The starting design was a nanobody (VHH) of 126 residues, set against a DUF721 domain-containing protein from Candidatus Yanofskybacteria, or possibly one domain of it.

Target sequence: MFKSIGIITEKRKNFFKNRITKDNSVKDAMEEFLNIFFIKEKKLFKNKITVVISGNNLIISAPNKIVANEMAMRIGELTMIFKKKNLLFDRVIIK

Starting design: QVQLQESGGGLVQAGGSLRLSCAASGSISNIYEMGWYRQAPGKEREFVAGINNDGITNYADSVKGRFTISRDNAKNTVYLQMNSLKPEDTAVYYCAVQTILRRRGPGNDFVLYTYWGQGTQVTVSS

In silico complex, binder last:
């Protein structure tokens, strides 16, 4: 029992650590993207652009539809940053 | 939907060459990039090479100078010329196509989809 509990706890620690690392990599990629294309607006949007990883899906929430459209128009540049960081998703939603 | 048909994989000796092909068909008007990824046993799938609608190419560092991606826009086909192959290039190679659609549903404005081919095995013997 205790050995099994210890193994489960260690597996959960590794999963949580890997999830935090991936979350940080996505946040870094988004920061790089915003610095290139939204540098003047970045402070206005800092707490209003959120990213959530759900399985193989990434959900990016923009503060409004104008920002969402601007991000979508530059999707190629965003995905290239993801590729350089080996961040692969089946689906990316910008809402 | 996008359908992908891959070909060109196989067994080759180290130092050899292979050329992969992938033809895209179906709902292809929203494609903005085509490319190749690979997955070796026990590893995560990784980016290999991509080419966008303007012909701009990008490569993983591990393949720069050895692999060349190209496309034939009239055929919606992407090619990967793989030269100077090494045993560490052994993997299943996946064609990938990236599309973007605007959705008129609750909670979604734009959805980027990645469509994957079935994969083709490349085995490089030492």
């Amino acid at each position: 029992m205790f050995k099994s509990i210890g193994i489960i706890t260690e597996k959960r620690k590794n999963f949580f650590k890997n999830r935090i690392t991936k979350d940080n990599s996505v946040k870094d990629a988004m920061e790089e993207f915003l610095n290139i294309f939204f540098i003047k607006e970045k402070k206005l949007f800092k707490n209003k652009i959120t990213v959530v990883i759900s399985g193989n899906n990434l959900i990016i929430s923009a503060p409004n539809k104008i920002v969402a459209n601007e991000m979508a128009m530059r999707i190629g540049e965003l995905t290239m940053i993801f590729k350089k960081k080996n961040l692969l998703f089946d689906r990316v939603i910008i809402k | 939907q996008v359908q992908l048909q891959e070909s060109g994989g196989g067994l080759v000796q180290a130092g050899g060459s292979l050329r992969l092909s992938c033809a895209a068909s179906g709902s292809i008007s929203n494609i903005y990039e085509m490319g190749w990824y690979r997955q070796a046993p026990g590893k995560e799938r990784e980016f290999v090479a991509g080419i966008n609608n303007d012909g701009i190419t990008n490569y993983a560092d591990s393949v720069k100078g050895r692999f060349t991606i190209s496309r034939d826009n009239a055929k919606n086909t992407v090619y990967l010329q793989m030269n100077s192959l090494k045993p560490e290039d052994t993997a299943v190679y996946y064609c990938a196509v990236q599309t973007i659609l605007r959705r008129r549903g609750p909670g979604n404005d734009f959805v980027l989809y990645t469509y994957w081919g079935q994969g083709t095995q490349v085995t490089v013997s030492s």

Nothing was tested at the bench: all structures and all effects on binding were computed. Numbering runs sequentially along each chain.

The binder's CDR3 lay along a target strand, with F110, L112 and T114 forming backbone hydrogen bonds to target I94, V92 and D90. The side chains of F110 and L112 reached toward a neighbouring helix, as did I100 and Y32, covering target A68, N69, A72 and I75. Binder D109, V111 and Y113 rested against the strand's K95, I93 and R91. Further along the helix, binder E33 formed a salt bridge with target K83, while F47 touched K83 and N58 touched M80. Framework Y37 and R45 lay against target L88, and W116 hydrogen-bonded to D90.

## Step 1: Alanine at 109

One would expect the D109→A variant to bind about as tightly as the starting design. The aspartate had leaned on target K95 without forming a salt bridge, and alanine kept that contact, suggesting that the negative charge contributed little here. The start remained the working design.

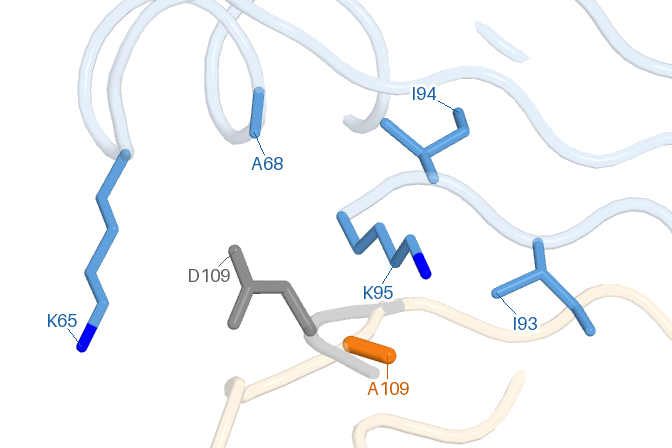
D109→A near target I93, I94 and K95, with the old side chain gray, the new one orange and target residues blue. The close-ups each come from a single predicted structure, whose polar contacts are dashed; the text goes by what most predictions agree on, which may be fewer bonds.

## Step 2: Glycine at 109

In the model, D109→G appeared to leave binding no better or worse. Without a side chain, the residue only grazed target I94 and K95, so close contact with the lysine seemed dispensable in this design. The edit was not kept.

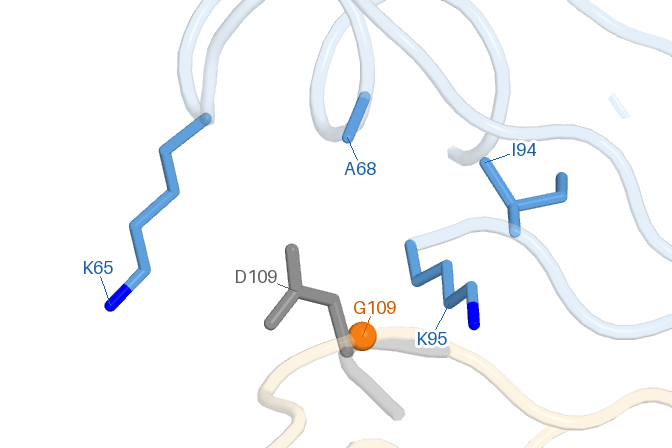
D109→G beside target I94 and K95.

## Step 3: Tryptophan at 112

Checked in silico, L112→W looked like a large downgrade and was discarded. Tryptophan retained leucine's contacts with target I75 and V92 and its backbone hydrogen bond, and also reached T79. However, binder Y32 lost I75 and F110 lost A68. The indole may have fitted poorly between helix and strand, disturbing its neighbours.

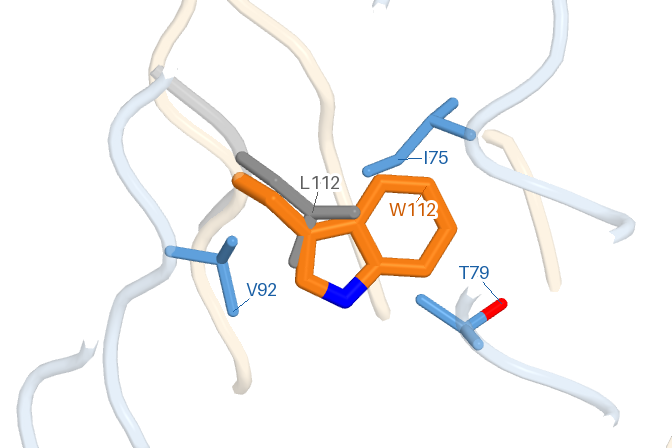
L112→W among target I75, T79 and V92.

## Step 4: Phenylalanine at 113

With Y113→F, recognition of the target was predicted to continue essentially unaltered. Either ring lay against target R91, which implied that the tyrosine hydroxyl added little. The working design kept Y113.

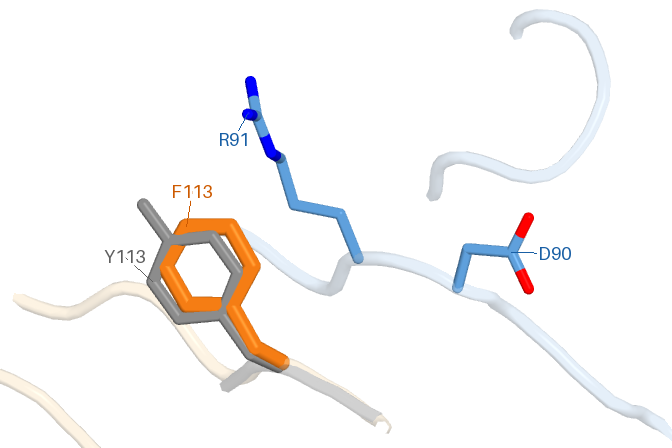
Y113→F next to target D90 and R91.

## Step 5: Arginine at 33

The E33→R variant would be expected to bind far more weakly, and it was dropped. The glutamate in CDR1 had paired with target K83, whereas the arginine variant could not be placed on the target with confidence. Its contacts were therefore unknown, though replacing a salt bridge with two opposed positive charges was a plausible cause.

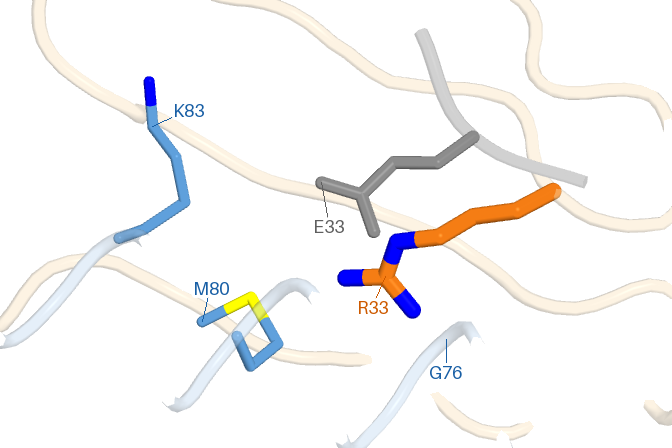
E33→R with target G76, M80 and K83.

## Step 6: Isoleucine at 111

V111→I appeared to make no real difference to modelled binding. Valine had touched target R91 and I93, and isoleucine touched only I93. Either branched hydrophobic residue seemed adequate on this face of the strand, and valine stayed.

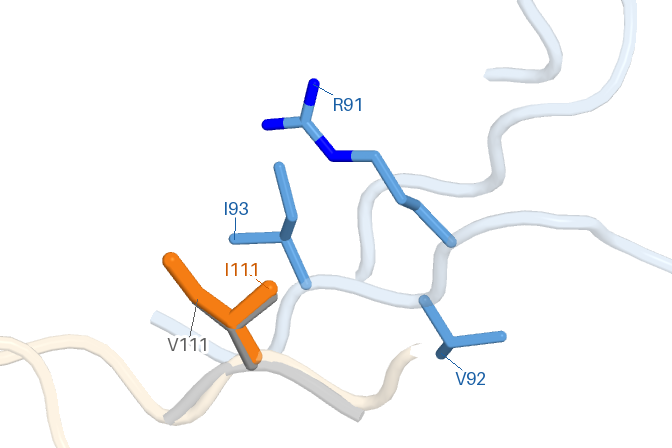
V111→I against target R91, V92 and I93.

## Step 7: Arginine at 114

T114→R emerged from the computation as a downgrade. Arginine preserved threonine's hydrogen bonds to the backbone of target F89 and D90 and added contact with L88 and D90, but formed no salt bridge. Binder W116 gained L88, while N58 lost M80. The long side chain may have shifted the binder's seating, although the contacts did not settle the cause. Threonine was retained.

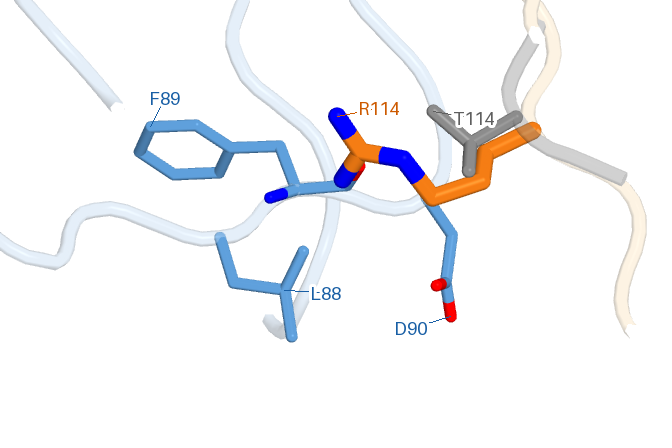
T114→R at target L88, F89 and D90.

## Step 8: Glutamate at 58

Were N58→E made, predicted recognition would stay much the same. This CDR2 residue still touched target M80 and now also formed a salt bridge with K83. Because the lysine already had E33 as a partner, another acid may have gained no more than it cost to strip of water. The edit was not carried forward.

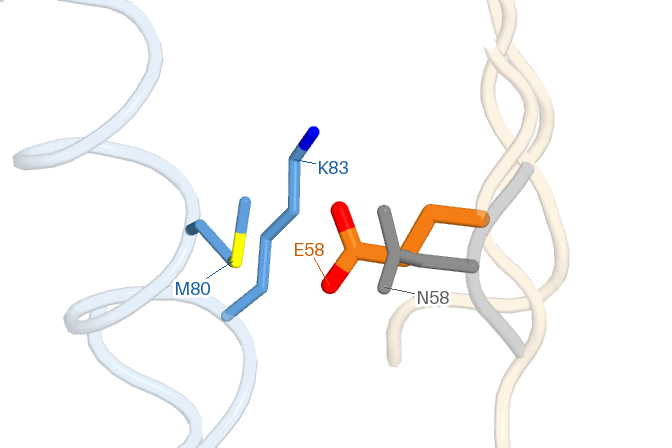
N58→E near target M80 and K83.

## Step 9: Valine at 100 and tryptophan at 113

One would expect the I100→V/Y113→W variant to bind more weakly than the working design. The shorter valine gave up isoleucine's contacts with target A72 and I75, while tryptophan lay against R91 as tyrosine had. Binder F110 also lost A68, and binder R103 came near the like-charged R91. Thinner coverage of the helix could explain the decline, but neither edit was tried alone. Both were set aside.

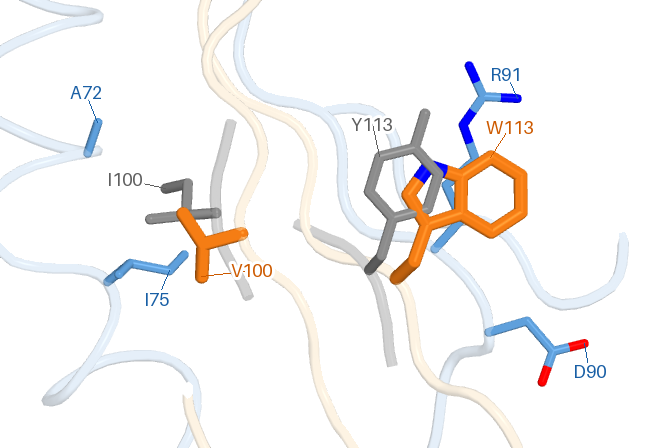
I100→V/Y113→W with target A72, I75, D90 and R91.

## Step 10: Phenylalanine at 112

In the model, L112→F left the binder better at binding the target. Phenylalanine kept the contacts with target I75 and V92 and the backbone hydrogen bond, and extended to A72 and I94. Its flat, nonpolar ring apparently filled the hydrophobic space between helix and strand more fully than leucine, without tryptophan's bulk. This variant became the working design.

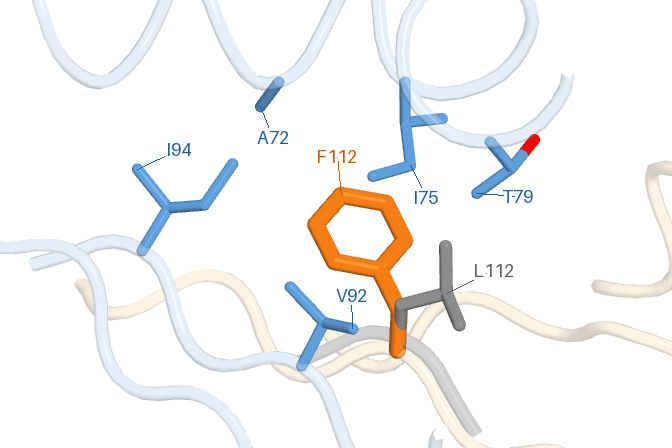
L112→F among target A72, I75, T79, V92 and I94.

## Step 11: Isoleucine at 107 and tryptophan at 110

Assessed in silico, G107→I/F110→W looked like an upgrade, and both edits entered the working design. Tryptophan retained the contact with target A72 and the backbone bond to I94. It no longer touched A68, but hydrogen-bonded to N69, which phenylalanine's side chain could not do. Glycine had brushed target K65; isoleucine made no lasting contact, although binder N108 now reached that lysine. The new hydrogen bond and a less flexible loop were both possible causes, and their shares could not be separated.

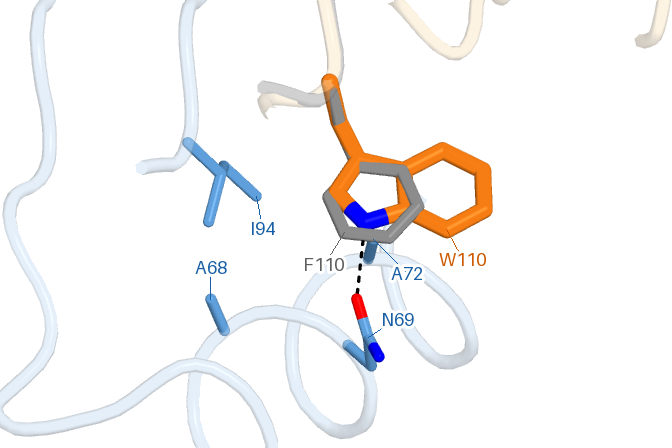
F110→W beside target A68, N69, A72 and I94.

## Step 12: Asparagine at 109

With D109→N, recognition was predicted to deteriorate, so aspartate stayed. Both residues touched target I93 and K95, and the contacts did not explain the difference. Attraction to K95 might have mattered in the current design, but alanine and glycine had earlier removed the charge without penalty.

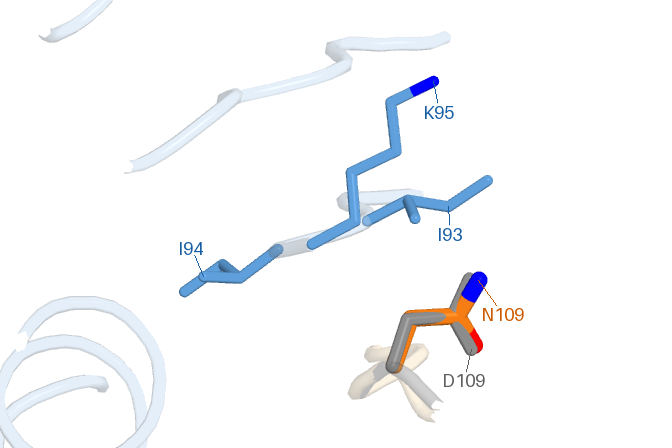
D109→N alongside target I93, I94 and K95.

## Step 13: Tyrosine at 33

The E33→Y variant would be expected to bind much more weakly and was not adopted. Tyrosine spread over target T79, M80 and K83 but could not form the salt bridge. Binder Y37 and Q98 picked up hydrogen bonds to K83, while N108 lost K65. Together with the arginine result, this suggested that K83 needed a negative partner here, for which neutral contacts were a poor substitute.

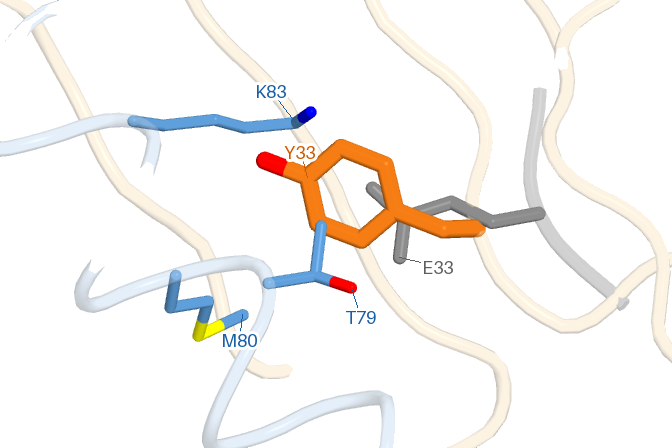
E33→Y against target T79, M80 and K83.

## Step 14: Methionine at 110

W110→M appeared to leave the modelled binder far worse at binding. Methionine touched target A68 and A72 and kept the backbone bond to I94, but the hydrogen bond to N69 disappeared. A flexible chain probably could not replace the indole's broad, rigid surface and its hydrogen-bond donor. Tryptophan was retained.

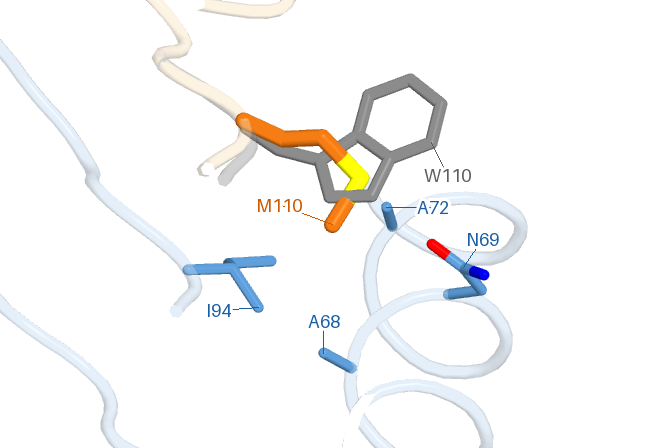
W110→M near target A68, N69, A72 and I94.

## Step 15: Asparagine at 109 and tryptophan at 112

In the calculations, D109→N/F112→W amounted to a large downgrade. Asparagine kept target K95 but lost I93. Tryptophan held I75, V92 and the backbone bond, but exchanged A72 and I94 for T79. Since D109→N had been unfavorable alone, the loss could not be assigned wholly to tryptophan. Neither edit was kept.

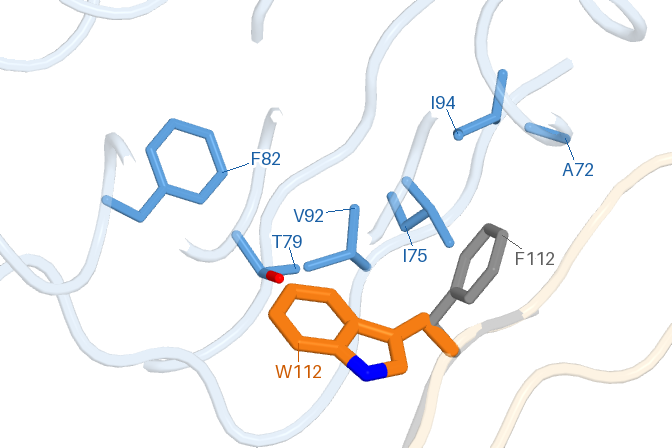
F112→W with target A72, I75, T79, F82, V92 and I94.

## Step 16: Position 112 alone

Were F112→W made by itself, predicted recognition would deteriorate, though less than with the pair. The indole again left target A72 and I94, this time reaching T79 and F89. Binder I100 regained contact with A72 and I75, and N108 lost K65. Tryptophan seemed too large to sit where phenylalanine did, and the working design was unchanged.

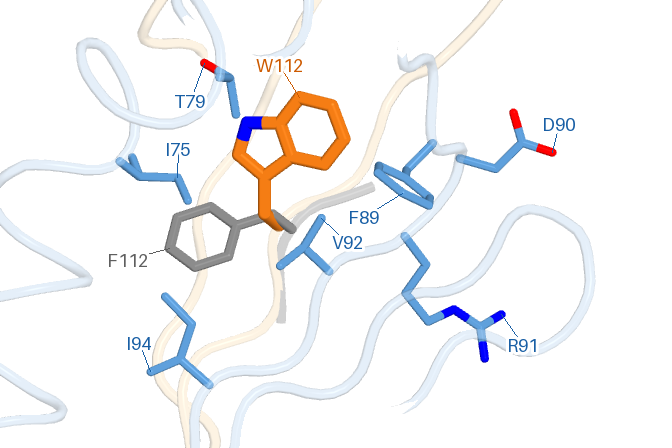
F112→W among target I75, T79, F89, V92 and I94.

## Step 17: Arginine at 113

One would expect the Y113→R variant to bind more tightly, and it became the working design. Arginine lay against target R91 as tyrosine had, despite bringing like charges together. Elsewhere, binder F47 gained M80 and Q98 hydrogen-bonded to K83, while N108 lost K65 and V111 lost R91. Arginine side chains can stack, and the binder may have settled more closely around K83, but the local contacts gave no clear explanation.

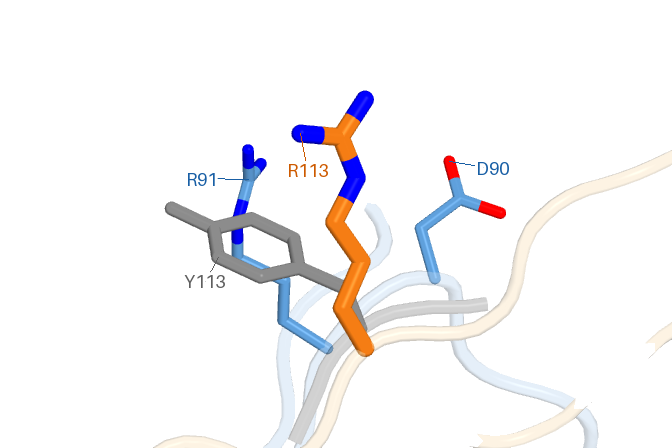
Y113→R next to target D90 and R91.

## Step 18: Tyrosine at 109

In the model, D109→Y appeared to weaken binding, and it was not kept. Tyrosine touched target K95 just as aspartate had, but binder V111 lost its contact with I93. The bulky ring may have disturbed the adjoining stretch of CDR3.

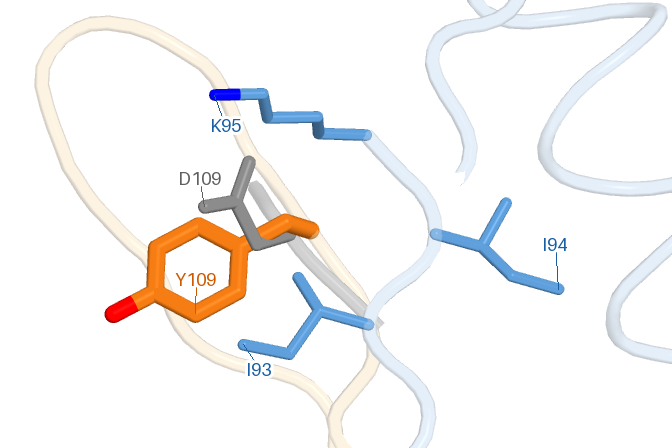
D109→Y beside target I93, I94 and K95.

## The final design and the target's preferences

The best design overall was that of step 17, carrying G107→I/F110→W/L112→F/Y113→R. It was predicted to bind far better than the start, with a confidently modelled interface.

Final design: QVQLQESGGGLVQAGGSLRLSCAASGSISNIYEMGWYRQAPGKEREFVAGINNDGITNYADSVKGRFTISRDNAKNTVYLQMNSLKPEDTAVYYCAVQTILRRRGPINDWVFRTYWGQGTQVTVSS

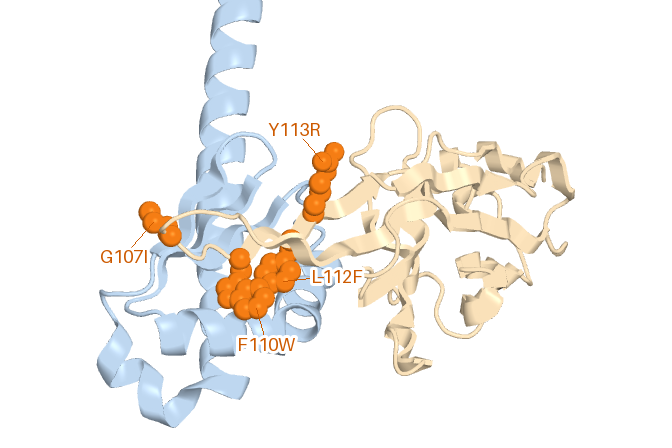
The whole final complex, with the target pale blue, the binder pale orange and side chains that differ from the start as orange spheres.

The predictions favored a CDR3 paired through its backbone with target D90, V92 and I94, with side chains fitted to the adjacent helix. Binder position 112 was best served by phenylalanine, which bridged target A72, I75, V92 and I94; leucine reached less of this site, and tryptophan fared poorly each time. Position 110 favored a large aromatic residue over methionine, with tryptophan able to hydrogen-bond to N69, although its advantage over phenylalanine was seen only alongside G107→I. Position 33 called for a negative charge facing target K83, while an additional acid at 58 brought no gain.

The remaining positions were less easily explained. Arginine did best at 113 despite lying beside target R91, threonine was preferable to arginine at 114, and either valine or isoleucine served at 111. Aspartate was the safest choice at 109, since small residues were tolerated in the starting design but asparagine and tyrosine were unfavorable later. Above all, the predictions argued against removing the acid at 33, placing methionine at 110 or overfilling the site at 112.